Interviewer: The target is a fibronectin type-III domain-containing protein from Bugula neritina.

Target sequence: MHSFSYAPNSPDGLTVHTRTSTSVTISWSPVVYTDKIYSIQQYQVTCITTNNTFNDSVTVNSVSYYNTPDSSTTSLTIESLYSQVEYICTVKALLSKNEFGESSREVVSGLSL

Starting binder: SAVLARARRRLRALLRQMLRRMLQFVNQQQRQQQQQQQQDQRRGAQLSEETRRAFREILRDFRRQARAVLAAAAAQQ

Predicted structure:
């Protein structure tokens, strides 16, 4: 097992560009990372919400992961969202050899009707 | 109406706090699962139960606070 000598910075510059009734578009700044063993392969957006947050029947289970196709992609449009709930998301770099960097600060999707 | 608007704003803030706590826990668990994949997979059920327990506690805190906000709004009518 090899550990990297310097972990990549967490992504920053997270911005929510649009929130529609079924989608949100999130972008972030590319992470600059140079290492001899590991390289950034892609980014992963992790989002959470609940199914129903104001009723006694609330179940907590809506954690979703969305991967970019490559490391040059720094924006994602996440589809099939519920229209009346906020999503909170973070982004992290995924590295080679199944390693990953630290998660970004959270961003809030906002509400849509 | 002003009372209801303030209550809705407070509830939305509480909901965001709850979701942030849950997301932070999920991200921490992902790190722990990465480390555990090198050692032992027998703890899969424990990890699921640990997540469920954490979410129940966080949800319980949210419900308590939300009920207090709603009770205060009702008393102002």
């Amino acid at each position: 097992m090899h550990s990297f000598s310097y972990a990549p910075n967490s992504p920053d510059g997270l911005t929510v560009h649009t929130r529609t009734s079924t989608s949100v578009t999130i972008s972030w700044s590319p992470v600059v990372y140079t290492d001899k063993i590991y390289s950034i392969q892609q980014y992963q957006v992790t989002c959470i919400t609940t199914n129903n947050t104001f009723n006694d029947s609330v179940t907590v289970n809506s954690v979703s992961y969305y991967n970019t196709p490559d490391s040059s992609t720094t924006s994602l449009t996440i589809e099939s969202l519920y229209s009346q709930v906020e999503y909170i998301c973070t982004v992290k770099a995924l590295l080679s050899k199944n390693e990953f960097g630290e998660s970004s600060r959270e961003v809030v999707s906002g509400l849509s009707l | 109406s002003a009372v209801l608007a303030r209550a809705r704003r407070r509830l939305r803030a509480l909901l965001r706090q709850m979701l942030r706590r849950m997301l932070q826990f999920v991200n921490q668990q992902q790190r722990q699962q990465q480390q555990q994949q090198q050692q032992d997979q027998r703890r899969g059920a424990q990890l699921s139960e640990e997540t469920r327990r954490a979410f129940r506690e966080i949800l319980r805190d949210f419900r308590r606070q939300a009920r207090a906000v709603l009770a205060a709004a009702a008393a102002q009518q």

Plausible as they seem, all structures and binding effects here are predicted, not measured.

The first mutant edits the binder's second helix: F to L at position 55 and R to F at position 63. F55 rests against target I48 and V60, and R63 hydrogen-bonds to the target's D56 backbone.

Designer: It scores below the start, which remains the working design. No reliable binding arrangement emerges, so the cause is unclear.

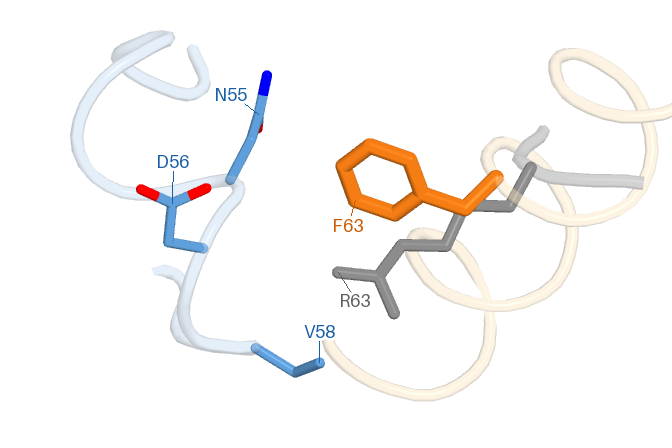
R to F at position 63 near target N55, D56 and V58, with the old side chain gray, the new one orange and target residues blue. These views use one predicted model apiece and draw its polar contacts as dashes; the text counts only contacts that most of the models share.

Interviewer: What about F to A at position 55 with L to A at position 59, which leans on target V58?

Designer: The predicted effect is negative, and the placement is again uncertain. Shortening both side chains may remove useful hydrophobic surface.

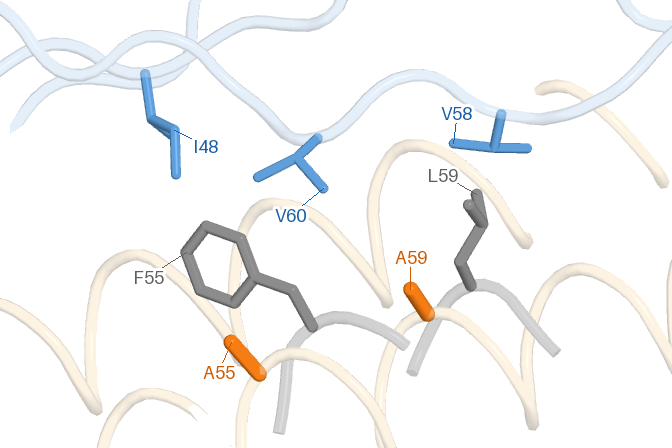
F to A at position 55 and L to A at position 59, with target I48, V58 and V60.

Interviewer: Next, L to R at position 15, in the first helix against target T53, and Q to H at position 41, a strand residue without lasting contact.

Designer: This scores far above the start and becomes the working design. R15 hydrogen-bonds to target T49 and the backbones of T50 and E86, which leucine's side chain cannot do. H41 stays unengaged, so arginine is the likelier cause, though the edits come together.

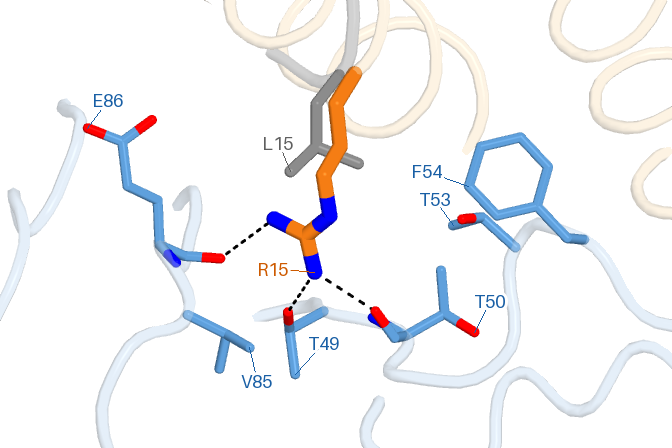
L to R at position 15, with target T49, T50, T53 and E86.

Interviewer: And Q to G at position 34, a loop residue contacting target E99 and F100, with R to V at position 42, which has no stable partner?

Designer: That falls below the working design. V42 pairs backbones with target V63, but G34 gives up the loop contacts, perhaps the greater loss.

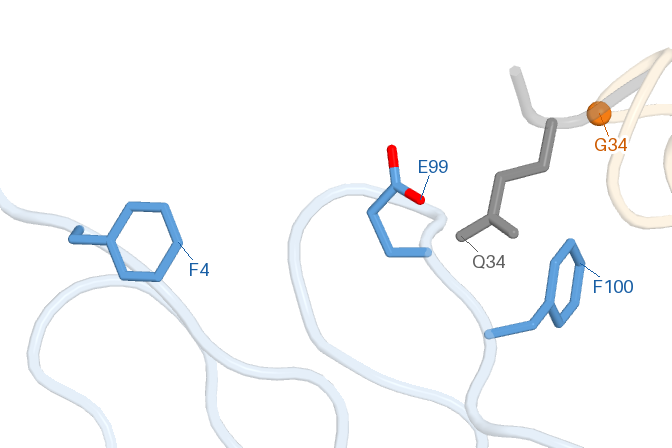
Q to G at position 34, with target E99 and F100.

Interviewer: Take Q to R at position 24 and Q to D at position 30, both in the first helix. Q24 hydrogen-bonds to target E106; Q30 bonds to target Q44 and K92 and touches F100.

Designer: The predicted effect is positive, and both are kept. R24 forms a salt bridge with target E106, while D30 switches to hydrogen-bonding and packing with target Y65. Either the charge pairing or the tyrosine contact could be responsible.

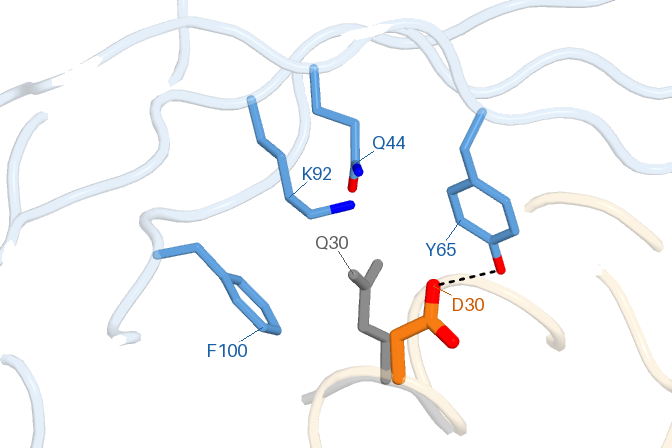
Q to D at position 30, with target Q44, Y65, K92 and F100.

Interviewer: How about R to K at position 20, lying against target E106, and R to K at position 52, grazing target T59?

Designer: It scores about level, so neither is adopted. K20 touches target I88 and E106, and K52 has no lasting contact. Lysine preserves the charge and much of the reach, which may suffice.

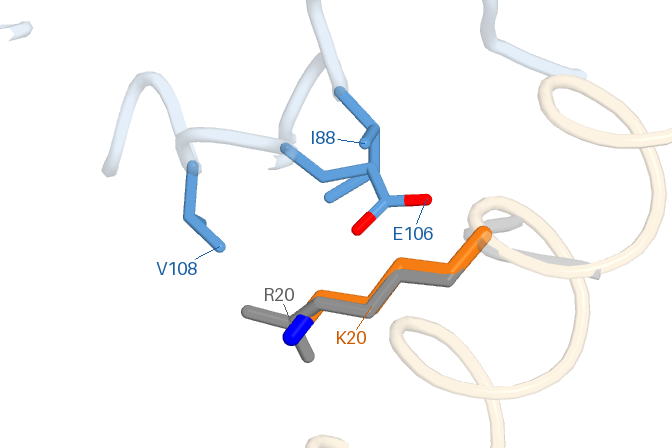
R to K at position 20, with target I88, E106 and V108.

Interviewer: Now R to G at position 31 and L to N at position 47. R31 bonds to the target's F100 and G101 backbones and salt-bridges E102; L47 brushes target V63.

Designer: The predicted effect is neutral, and the working design stands. G31 only skims target F100, and N47 is unengaged. Binder N27 gains a bond to target K92, but the contacts don't really explain why losing so much costs so little.

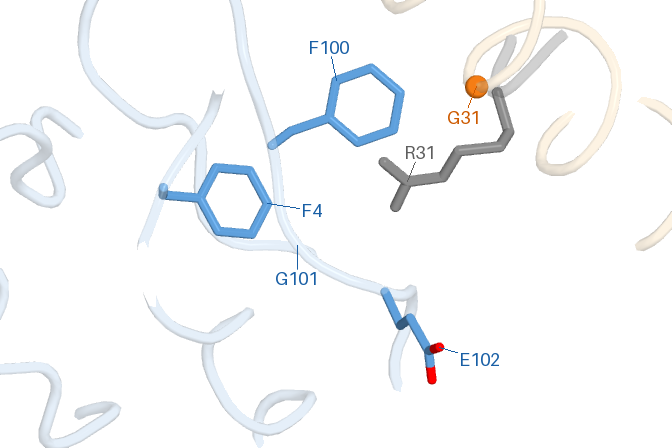
R to G at position 31, with target F100, G101 and E102.

Interviewer: What of L to N at position 23, nestled among target T46, I48, I88, C89 and T90, with L to F at position 59, beside target V58?

Designer: The mutant scores below the working design. The binder shifts, N23 hydrogen-bonds to target T90 and nearby backbone, and F59 moves onto target N52, T53 and F54. A polar amide probably suits the patch between the target's isoleucines less than leucine does.

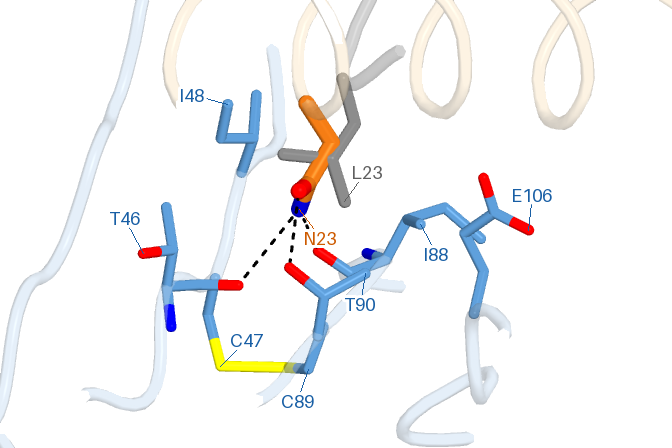
L to N at position 23, with target T46, I48, I88, C89 and T90.

Interviewer: Consider R to E at position 15, which bonds to target T49, T50 and E86, plus A to L at position 45, a loop residue with no partner.

Designer: The predicted effect is strongly negative. E15 scarcely reaches target T50, L45 finds nothing, and binder R12 loses its salt bridge to target E86. Glutamate cannot donate arginine's hydrogen bonds and probably repels that acidic residue.

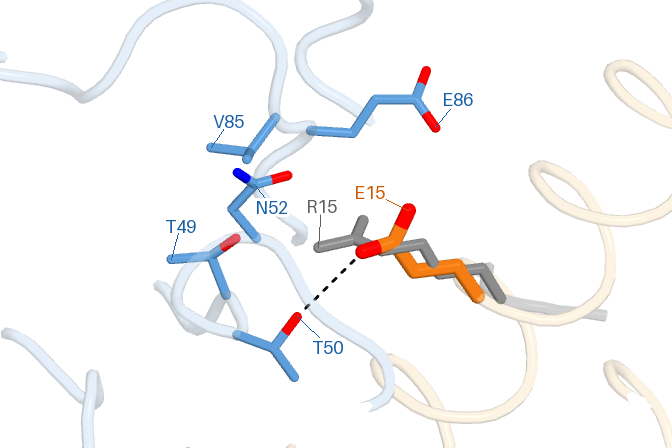
R to E at position 15, with target T49, T50 and E86.

Interviewer: Then Q to P at position 36 in the loop and D to Q at position 40 in the strand? Neither holds a steady contact.

Designer: This scores above the working design and replaces it. P36 settles against target N98 and F100, while Q40 pairs backbones with target Y65 and packs against it. Proline may stiffen the loop, and glutamine generally suits strands better than aspartate.

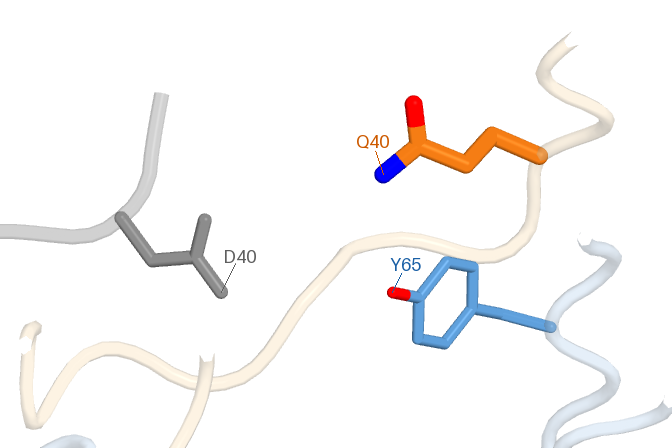
D to Q at position 40 beside target Y65, with the old binder overlaid on the new pose.

Interviewer: Next come N to S at position 27, hydrogen-bonded to target T90 and S103, and R to H at position 63, now salt-bridged to target D56.

Designer: Together they have a negative predicted effect. S27 hardly meets its former partners, and H63 rests on target F54 instead. Both replacements may be too short to keep the polar contacts.

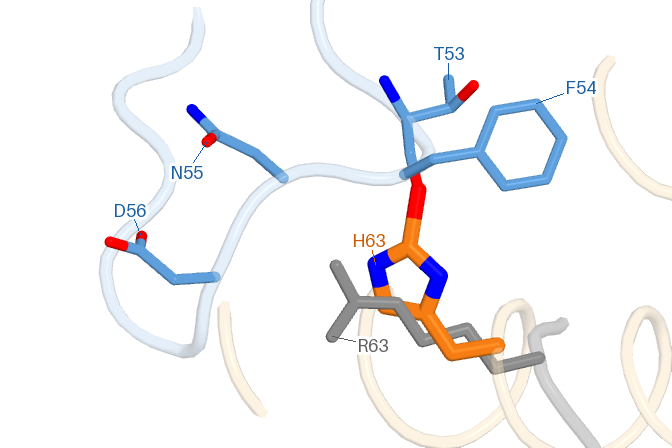
R to H at position 63, with target F54, N55 and D56.

Interviewer: Suppose N to F at position 27, starting from those same bonds, with L to P at position 59, now just grazing target V58.

Designer: It scores below the working design too. F27 touches target S103 but cannot replace the hydrogen bonds, and binder L23 loses some packing. P59 has no stable contact and may disturb its helix.

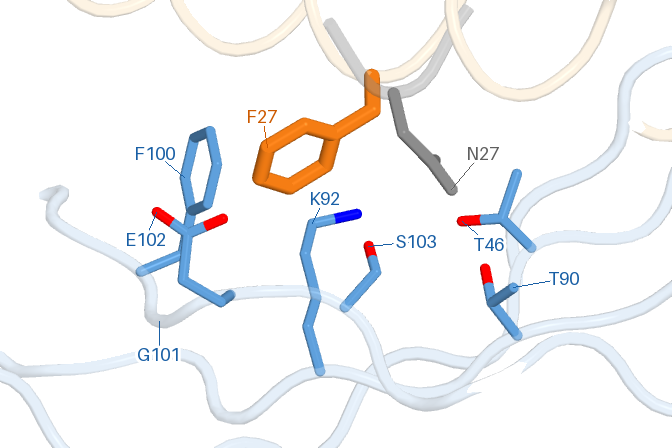
N to F at position 27, with target T90, K92 and S103.

Interviewer: What about R to V at position 42 with L to G at position 59? R42 now pairs backbones with target V63 and contacts Y65; L59 still grazes target V58.

Designer: The predicted effect is positive, giving a new working design. V42 keeps only the backbone pairing and G59 is unengaged, so the contacts don't explain the gain. Valine's preference for strands may help, although it did not lift the earlier mutant containing G34.

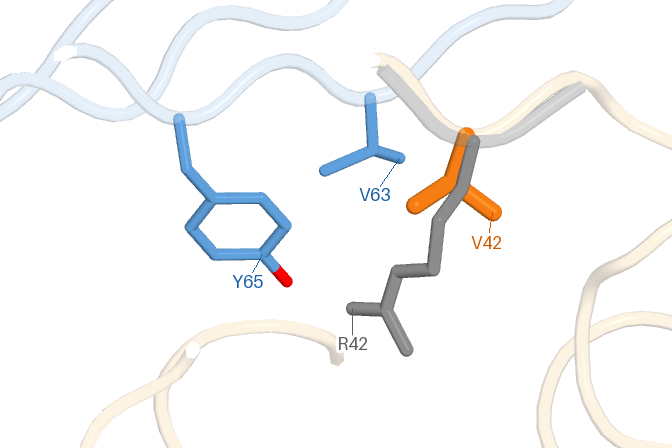
R to V at position 42, with target V63 and Y65.

Interviewer: And Q to Y at position 39, which contacts target Y66 and N67, with Q to F at position 40, paired with target Y65?

Designer: That scores below the working design. Y39 barely reaches target N67. F40 still packs on target Y65, but both it and binder V42 lose their backbone pairing, suggesting the bulky rings unsettle the strand.

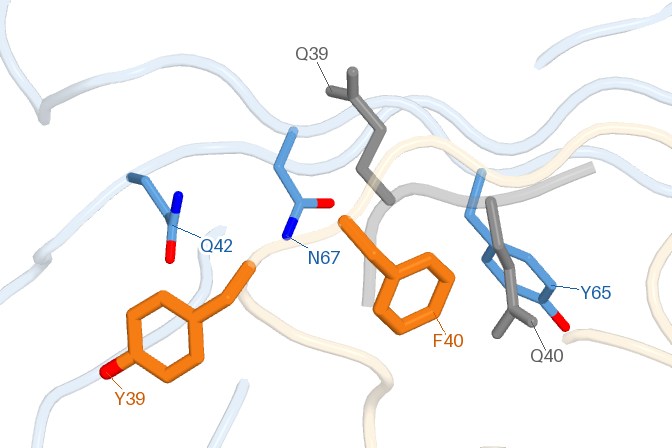
Q to Y at position 39 and Q to F at position 40 near target Y65 and N67, with the old binder overlaid on the new pose.

Interviewer: Now R to K at position 24, salt-bridged to target E106, and D to Y at position 30, bonded to target Y65.

Designer: Here the predicted effect is negative. The binder shifts, K24 loses its partner, Y30 lands on target L94, and binder R31 loses its polar contacts. Tyrosine may be too large for the original arrangement.

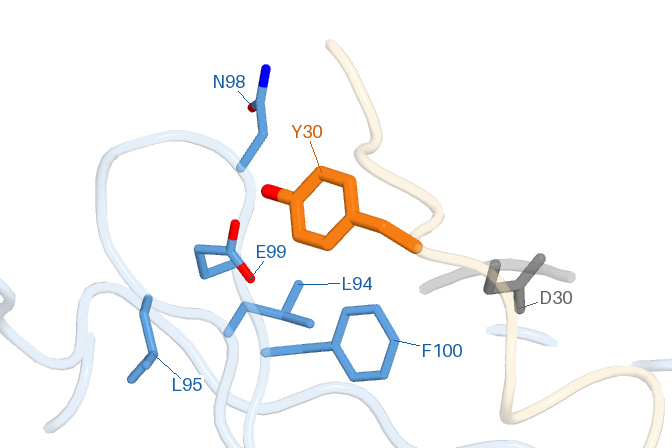
D to Y at position 30 near target L94, N98 and F100, with the old binder overlaid on the new pose.

Interviewer: How about Q to D at position 35, brushing target N98 and F100, with G to A at position 59, which has no partner?

Designer: The pair scores below the working design. D35 is unengaged and A59 touches target V58, while binder Q39 and Q40 each lose a contact. The strand region may loosen, but which edit matters is unclear.

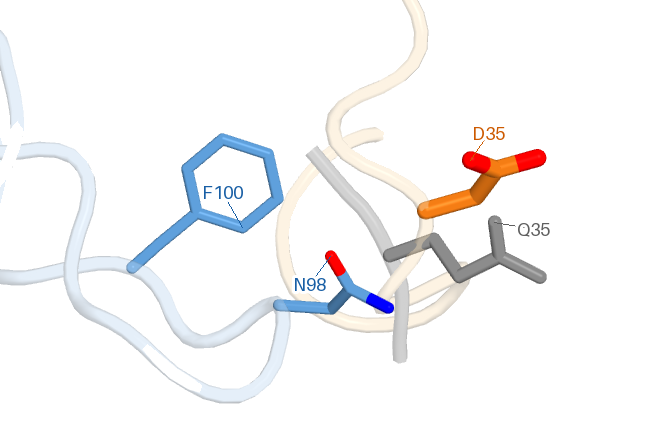
Q to D at position 35, with target N98 and F100.

Interviewer: Take M to Q at position 18, lightly touching target T50, and Q to W at position 40, paired with target Y65.

Designer: It scores far below the working design. Q18 still just touches target T50, but W40 pairs with target N67 and packs on T68 and P69. Tryptophan seems to pull the strand out of register. Binder R15 also loses its bond to target T50.

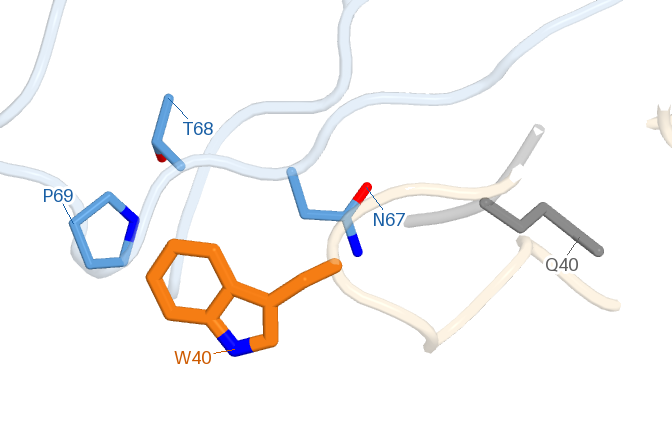
Q to W at position 40 near target N67, T68 and P69, with the old binder overlaid on the new pose.

Interviewer: Which design is best overall?

Designer: The working design carrying R15, R24, D30, P36, Q40, H41, V42 and G59. It scores far above the start, with a confidently predicted interface.

Final binder: SAVLARARRRLRALRRQMLRRMLRFVNQQDRQQQQPQQQQHVRGAQLSEETRRAFREIGRDFRRQARAVLAAAAAQQ

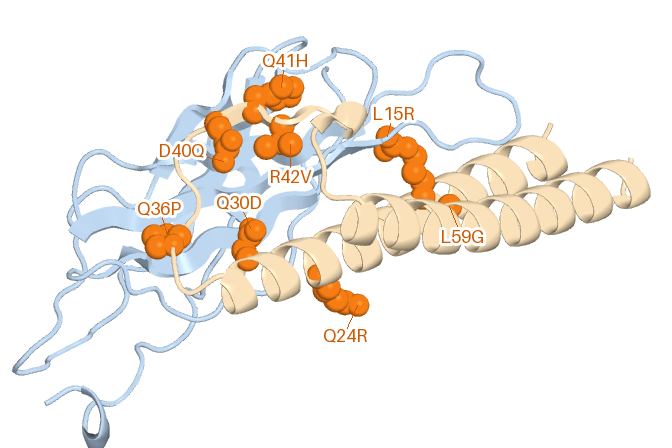
The final complex, target pale blue and binder pale orange, with side chains that differ from the start as orange spheres.

Interviewer: What does this target want from a binder?

Designer: The predictions favor a helix with a hydrophobic center: binder L19, M22 and L23 around target I48 and I88, supported by F55 from the second helix. Arginines flank it, with binder R12, R15 and R16 near target E86, and R24 at target E106. Binder N27 supplies hydrogen bonds to target T90 and S103, and the small D30 meets target Y65.

They also favor proline at binder position 36 against target F100, followed by a strand, with Q40 and V42, pairing along target N61 to Y65. Binder positions 20 and 31 appear more tolerant.

Since the edits come in pairs, individual blame is inferred, but the predictions argue against an acid at binder position 15, a polar residue at 23, giving up the hydrogen bonds at 27, shrinking F55, and large aromatics at 30, 39 or 40.